The target is a CsgH-like domain-containing protein from Noviherbaspirillum, and the sequence used here may be a single domain of it.

Target sequence: MVADADLQVWLDSTPGGGQMVMVPYVKSVNDVRLGFRMDVLQQAGAGTSRISQQGQITALAARPTRLGQVTVSVQPDANCKVELTLKRDGQGESTYRFDCTGKPAPVT

The binder was a nanobody of 116 residues, numbered sequentially along the chain rather than by an antibody convention.

Starting design: QVQLQESGGGLVQPGGSLRLSCAASGDIRSIALNGWYRQSPGKQRELVATIFRSGRTYHVYSVKGRFTISRENAKNAWYLQMNSLKPEDTGVYYCHAELFSFGDSWGQGTQVTVSS

Here is the predicted structure of the unmutated complex.
């Protein structure tokens, strides 16, 4: 779970059948309209794959709200990362990073 | 489509316990999360608890510590254990599934009445 003053953000990640299903969630203190972009990057050897999903959603106060879904094939030697960008009206973007198992990753 | 069937409601004294059950059938792979909602007289339907695919849970403040959501994936079922029941918990309880298509599936509702 990654949080700031008024948002909690997490990646709900579930392995199974050689795949990883990744679902980002947000919980907001207040009702808020959010733009989002989810980028999933897998790097193995010399190859890189990237899947992007974006949209807009209204998050109701105190209710977990699903932002989308991405499914990828598990590659045992791959570096797999997720970057979630959220934008609130009248404010800048916030970026949240996870590995594909849902653990927060360092900002670098 | 996903179909949901609740059971386990009833009449109970304050301080008592009930366990609600929800069984799912149909395209169960389409379910992104499982939950329970309730509707008290004169109020809108409100979230009670959620369990996510990973097993992470969320309970609203008014029930935290008294109610516990759980899931049995092998039976396509989830549950709400309700302890230390209060008269304000009275209402119709609905099991809920949010689908990956952003649709919702609801059970028919089961009455829970807490009164002395």
């Amino acid at each position: 779970m990654v949080a700031d003053a008024d948002l909690q953000v997490w990646l709900d990640s579930t392995p199974g059948g050689g795949q990883m299903v990744m679902v980002p969630y947000v919980k907001s203190v207040n009702d808020v309209r959010l733009g989002f972009r989810m980028d999933v990057l897998q790097q193995a050897g010399a190859g890189t794959s990237r899947i992007s999903q974006q949209g807009q959603i209204t998050a109701l106060a105190a209710r977990p709200t699903r932002l989308g879904q991405v499914t990828v094939s598990v590659q045992p030697d791959a570096n797999c990362k997720v970057e979630l960008t959220l934008k609130r009206d009248g404010q800048g973007e916030s970026t949240y990073r996870f590995d594909c198992t849902g653990k927060p990753a360092p900002v670098t | 489509q996903v179909q949901l069937q609740e059971s386990g409601g009833g009449l109970v004294q304050p301080g008592g316990s009930l366990r609600l059950s929800c069984a799912a059938s149909g395209d169960i792979r389409s379910i992104a999360l499982n939950g329970w909602y309730r509707q008290s007289p004169g109020k809108q339907r409100e979230l009670v608890a959620t369990i996510f695919r990973s097993g992470r849970t969320y309970h609203v403040y008014s029930v935290k510590g008294r109610f516990t959501i759980s899931r049995e994936n092998a039976k396509n079922a989830w549950y709400l254990q309700m302890n230390s029941l209060k008269p304000e918990d009275t209402g119709v309880y609905y099991c809920h599934a949010e689908l990956f298509s952003f649709g919702d599936s609801w059970g028919q509702g089961t009455q829970v009445t807490v009164s002395s």

The site on the target combined strand residues, including W10, D12, T14, V21, Y25 and K27, with a loop carrying R63, P64, R66 and Q69. In the starting design, the binder's CDR2 lay against W10, D12, Y25, K27 and P64, its CDR1 reached Y25 and R66, and its CDR3 gathered around R66. All structures and changes in binding described here are computed predictions, and none was measured.

The first step, F102Y in the binder's CDR3, was expected to give a stronger binder. Both the old and the new ring packed against the target's R66, while a backbone hydrogen bond from the binder's R53 to the target's D12 disappeared. Tyrosine keeps the aromatic face that suits an arginine neighbor, but its hydroxyl found no evident partner, so the contacts did not explain the gain. This variant became the current lead.

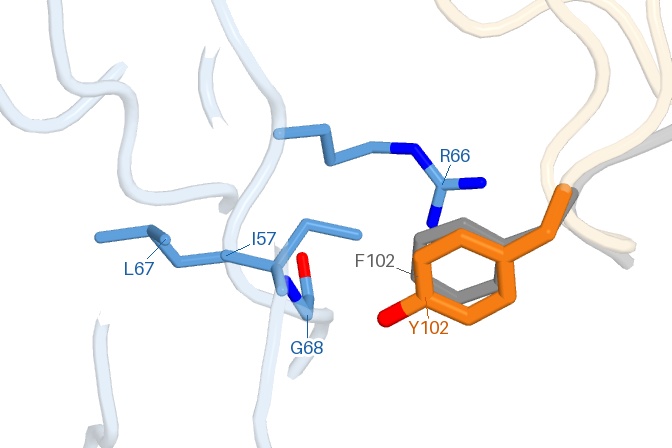
F102Y near the target's R66, L67 and G68, with the old side chain in gray, the new one in orange and target residues in blue. In every panel, a dashed line is a polar contact in that particular model; a bond that most other predictions lack is treated as absent in the text.

R53F, in CDR2, was predicted to be severely damaging. The arginine had only brushed the target's D12, T14 and V21, yet with phenylalanine the complex could no longer be modelled reliably. Losing a flexible, positive side chain near the acidic D12 may have mattered more than those light contacts suggested.

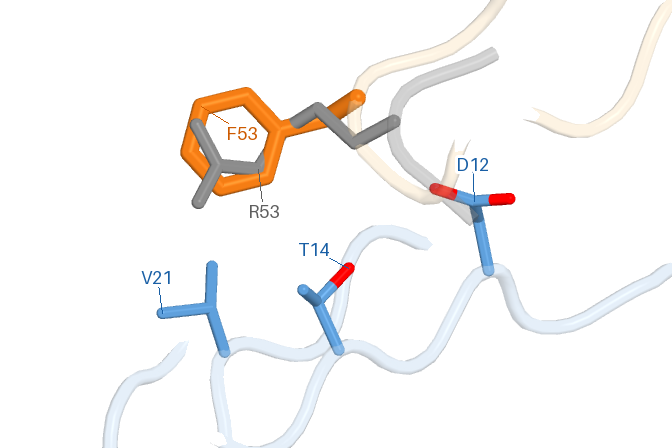
R53F beside the target's D12, T14 and V21.

Next door, S54T was expected to hurt greatly. The serine had hydrogen-bonded to the target's D12 through both backbone and side chain, whereas the threonine variant had no dependable placement. Threonine keeps the hydroxyl, so its extra methyl group may have crowded the site or disturbed the loop's shape.

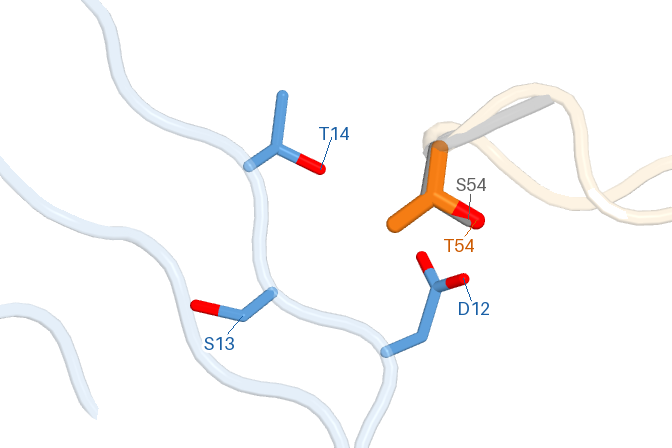
S54T laid onto the earlier design's pose, with the target's D12, S13 and T14.

With R56F, also in CDR2, the design was expected to be a far weaker binder. Arginine had rested against the target's W10, an arrangement in which a positive group can interact favorably with an aromatic ring. Phenylalanine offered a ring without the charge, and the binding mode became uncertain.

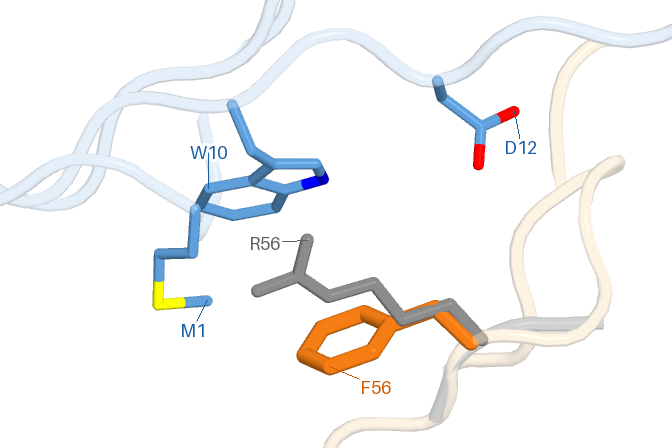
R56F near the target's M1, W10 and D12.

The change F52W in CDR2 was predicted to do heavy damage. Phenylalanine had nestled among the target's W10, Y25 and P64, and no convincing complex emerged with tryptophan. A space bordered by these rings plausibly suited an aromatic side chain but lacked room for the larger indole.

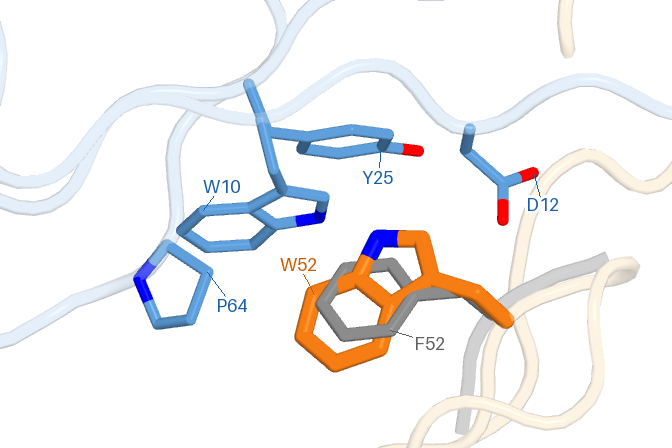
F52W among the target's W10, D12, Y25 and P64.

In CDR1, L33F was expected to weaken binding. Leucine and phenylalanine both packed against the target's Y25, so the larger side chain gained no new partner. Leucine may simply have fitted better, although the contacts did not reveal why.

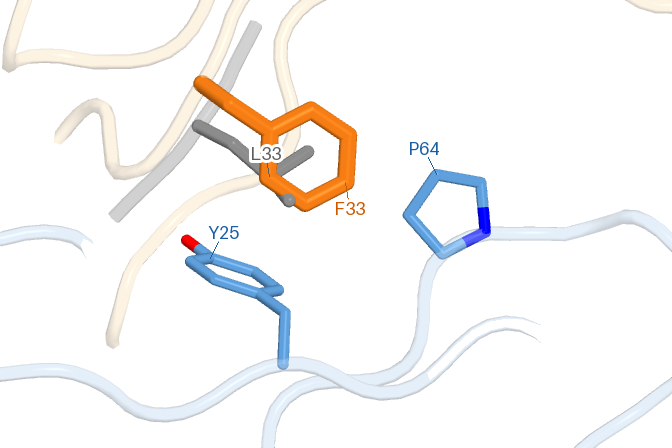
L33F with the target's Y25 and P64.

The next step, E98T in CDR3, was expected to hurt badly. Glutamate had formed a salt bridge with the target's R66, which a short, neutral threonine cannot reproduce. The variant could not be positioned with confidence, suggesting that the charge pair helped anchor CDR3.

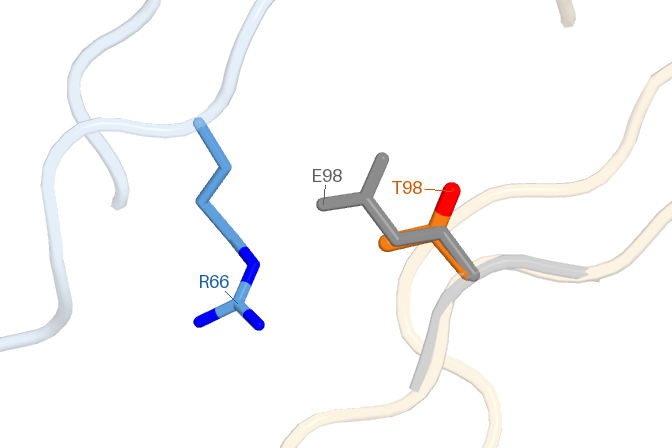
E98T laid onto the earlier design's pose, beside the target's R66.

R53S was predicted to be damaging. Serine stayed in faint contact with the target's D12 and T14 but no longer reached V21, and the binder's S54 gained a backbone hydrogen bond to T14. That bond evidently did not compensate. Since a small replacement also fell short, the bulk of phenylalanine was unlikely to be the only problem at this position.

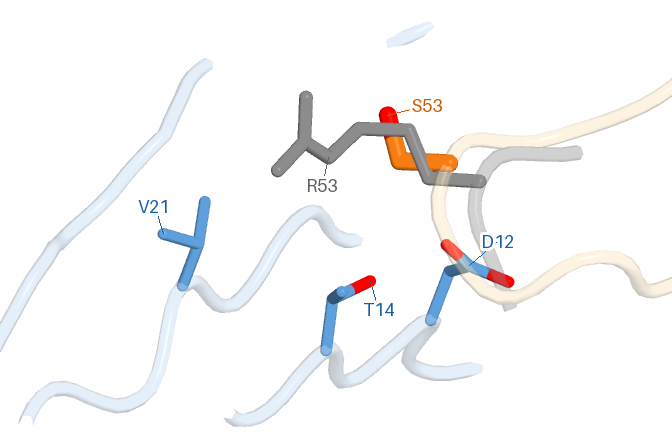
R53S near the target's D12, T14 and V21.

Y58R, in CDR2, was expected to produce a weaker binder. Tyrosine had lain against the target's K27 and P64. Arginine instead hydrogen-bonded to the target's Q8 and packed on W10, while the binder's R53 settled against T14. However, the new positive charge sat close to that of K27, and repulsion, together with the lost packing, probably outweighed the additions.

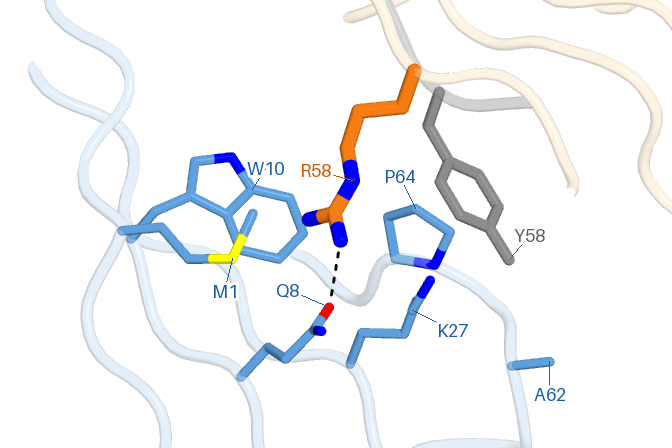
Y58R with the target's Q8, W10, K27 and P64.

For R56I, the prediction was severe damage. Arginine's contact with the target's W10 gave way to a complex with no trustworthy arrangement. Isoleucine is hydrophobic but short and branched, and it presumably could not stand in for a long, charged side chain lying along the indole.

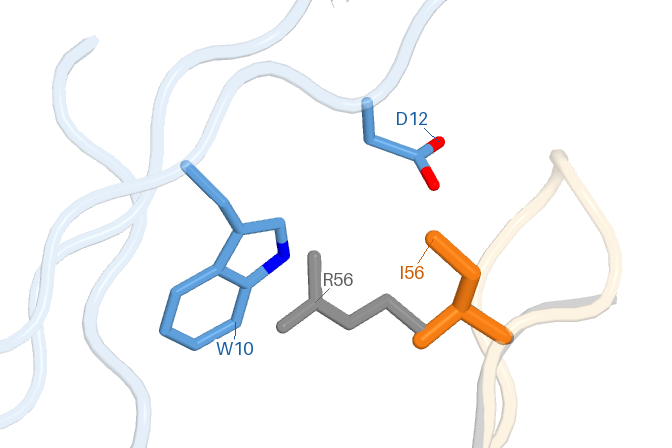
R56I beside the target's W10 and D12.

At the same position, R56Y was expected to hurt, though less than the earlier replacements. Tyrosine gave up the packing on the target's W10 and merely grazed D12. Neither aromatic nor aliphatic substitutes had matched arginine, which pointed to its combination of reach and charge as the useful feature.

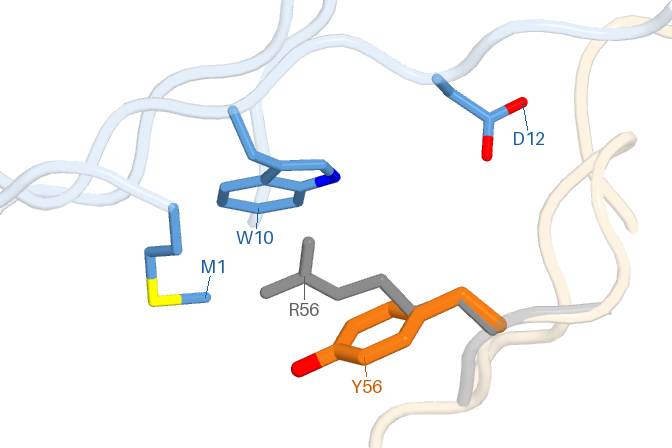
R56Y near the target's M1, W10 and D12.

With E98S, binding was expected to be weaker. The salt bridge to the target's R66 vanished and serine made no lasting contact in its place, although the binder's R53 gained packing against T14. The missing charge likely explained why both serine and threonine fell short, but the contacts did not show why serine was the milder change.

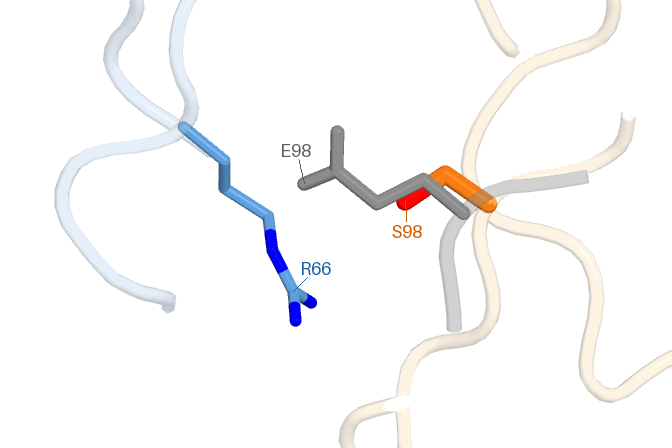
E98S beside the target's R66.

S54Q was predicted to be highly damaging. Where serine had held the target's D12 with hydrogen bonds, glutamine left the binder without a well-defined position. Glutamine can also form hydrogen bonds, but farther from the backbone. Taken with the threonine result, this suggested that the spot needed a very small polar side chain.

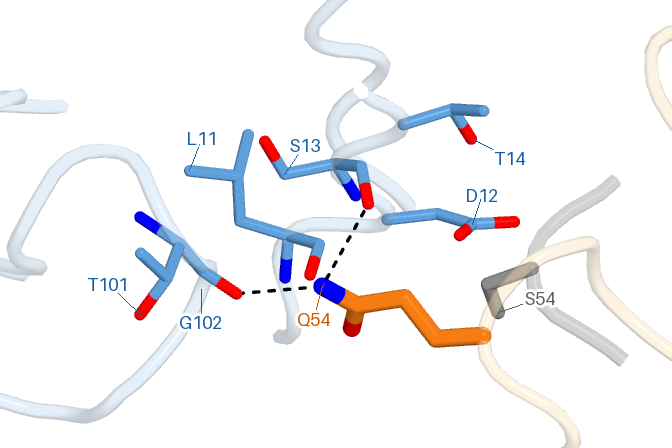
S54Q with the target's L11, D12, S13 and T14.

The change R53H was expected to hurt. Histidine packed against the target's T14, which arginine had only skimmed in the current lead, so closer contact did not guarantee a better design. Like phenylalanine and serine, histidine lacks arginine's length and dependable positive charge, either of which may have been useful near the target's D12.

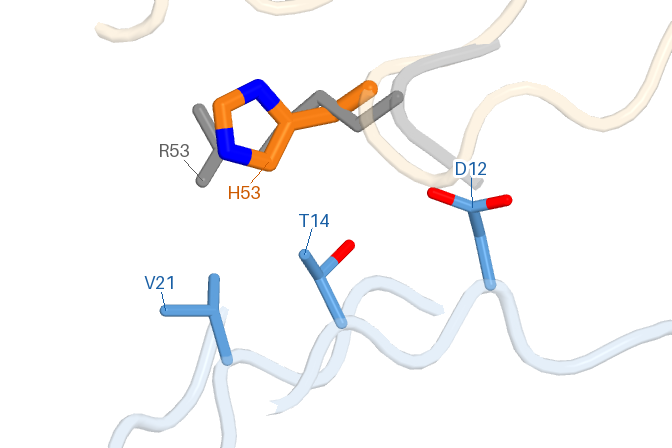
R53H among the target's D12, T14 and V21.

In CDR1, A32Y was expected to make a much weaker binder. Alanine had made only slight contact with the target's Y25 and R66, and the tyrosine variant yielded no reliable model of the complex. A long, rigid ring may have been more than the gap could accept.

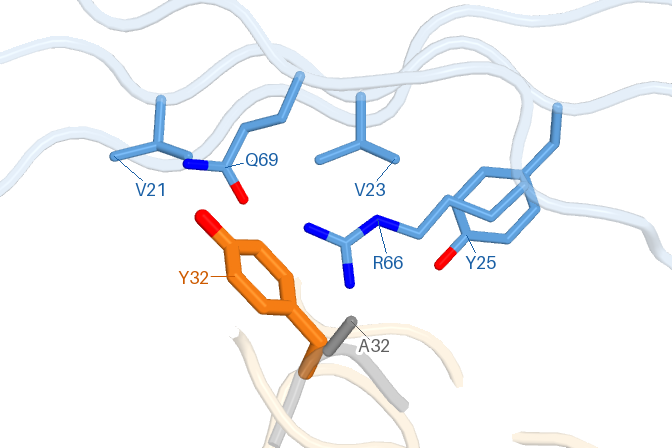
A32Y near the target's V23, Y25 and R66.

E98Y was predicted to be very damaging. It removed the salt bridge with the target's R66, and the placement of the binder became doubtful. An aromatic ring can pair with arginine, but here it apparently could not replace a carboxylate. Every neutral residue tried at this position had fallen short of glutamate.

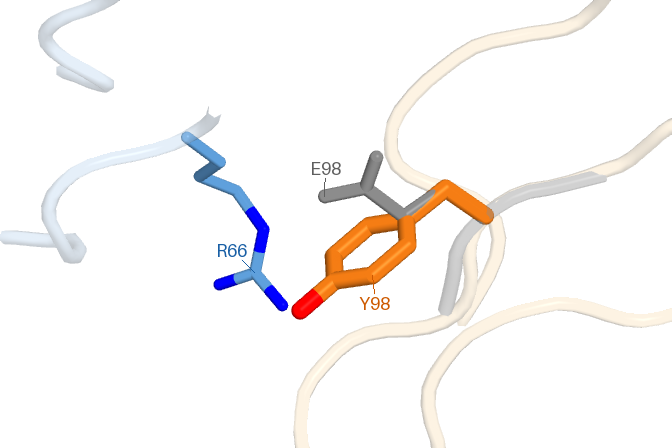
E98Y laid onto the earlier design's pose, with the target's R66.

The step A32L was predicted to be strongly advantageous. Leucine packed against the target's R66, which alanine had scarcely reached. Elsewhere, the binder's R53 recovered its backbone hydrogen bond to the target's D12 and both hydrogen-bonded to and packed on T14, while the binder's F100 lost its packing on Q69. A medium-sized, adaptable side chain seemed to fill a gap that tyrosine could not fit, and it may have seated CDR2 better as well. The current lead now carried A32L and F102Y.

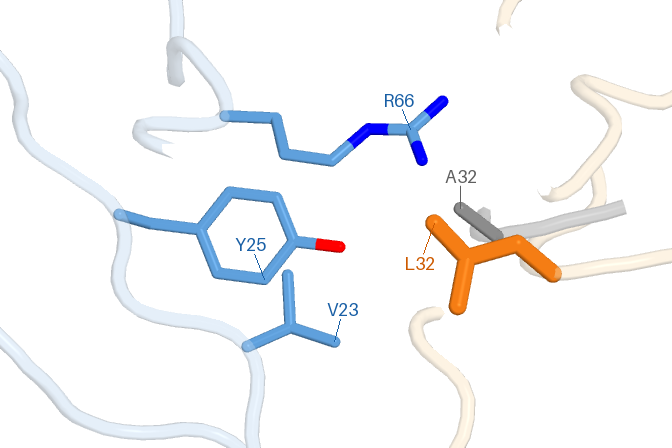
A32L beside the target's V23, Y25 and R66.

On that background, Y58D was expected to help. Tyrosine had hydrogen-bonded to the backbone of the target's A62 and packed on P64. Aspartate gave up that bond, kept the contact with P64, and both packed against K27 and formed a salt bridge with it. With arginine unfavorable and aspartate favorable here, the charge of K27 was the likely explanation for both results. Y58D joined the current lead.

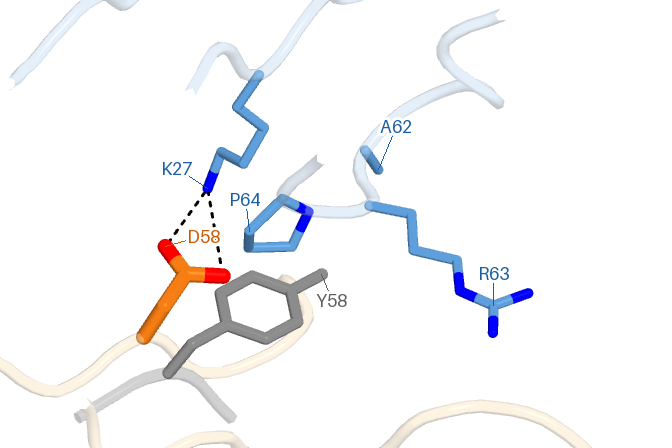
Y58D with the target's K27, A62, R63 and P64.

F100R, in CDR3, was expected to give a weaker binder. Arginine packed on the target's Q69 and hydrogen-bonded to T71, while the binder's L32 gained packing on V23 and its E98 on R66. However, the backbone hydrogen bond from position 100 to the target's R66 was lost. That bond may have been worth more than the new contacts, and the change was not kept.

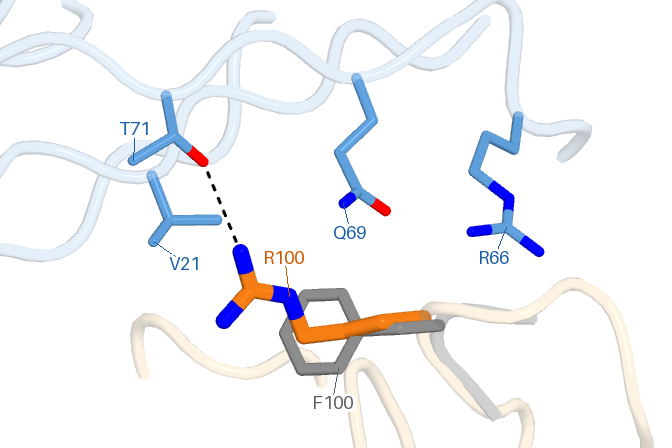
F100R near the target's V21, R66, Q69 and T71.

The best design overall therefore carried A32L, Y58D and F102Y. It was expected to be a far stronger binder than the starting design, and its interface was modelled with confidence.

Final design: QVQLQESGGGLVQPGGSLRLSCAASGDIRSILLNGWYRQSPGKQRELVATIFRSGRTDHVYSVKGRFTISRENAKNAWYLQMNSLKPEDTGVYYCHAELFSYGDSWGQGTQVTVSS

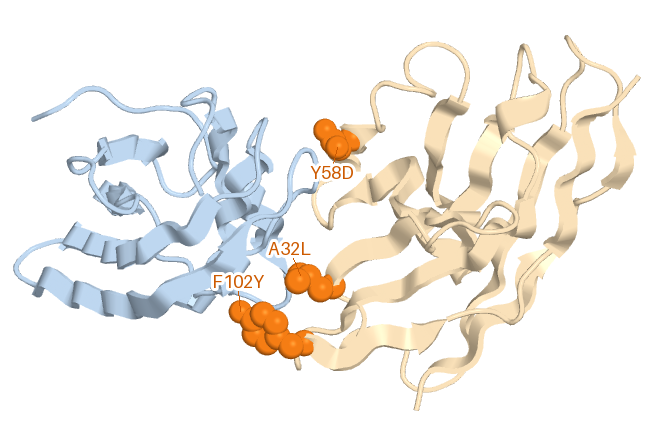
The whole final complex, with the target in pale blue, the binder in pale orange and the side chains that differ from the start as orange spheres.

The predictions favored a binder that surrounded the target's R66. This meant glutamate at binder position 98 for the salt bridge, leucine at 32 and tyrosine at 102 for packing, and backbone hydrogen bonds from L99 and F100. On the target's W10, Y25 and P64, they favored phenylalanine at binder position 52, leucine at 33 against Y25, and arginine at 56 against W10.

The polar parts of the site called for matching chemistry: a small serine at binder position 54 for the target's D12, arginine at 53 for D12 and T14, and aspartate at 58 opposite K27. The binder's framework residues Y37 and L47 also met the target's R63 in the final model, although neither was varied.

The predictions argued against enlarging binder positions 33, 52 or 54, placing a ring as large as tyrosine at 32, neutralizing 98, replacing the arginines at 53 and 56, or introducing arginine at 58 or 100. Additional contacts alone were a poor guide, and the favored designs kept the hydrogen bonds from S54 to the target's D12 and from CDR3 to its R66 while improving fit and charge pairing around them.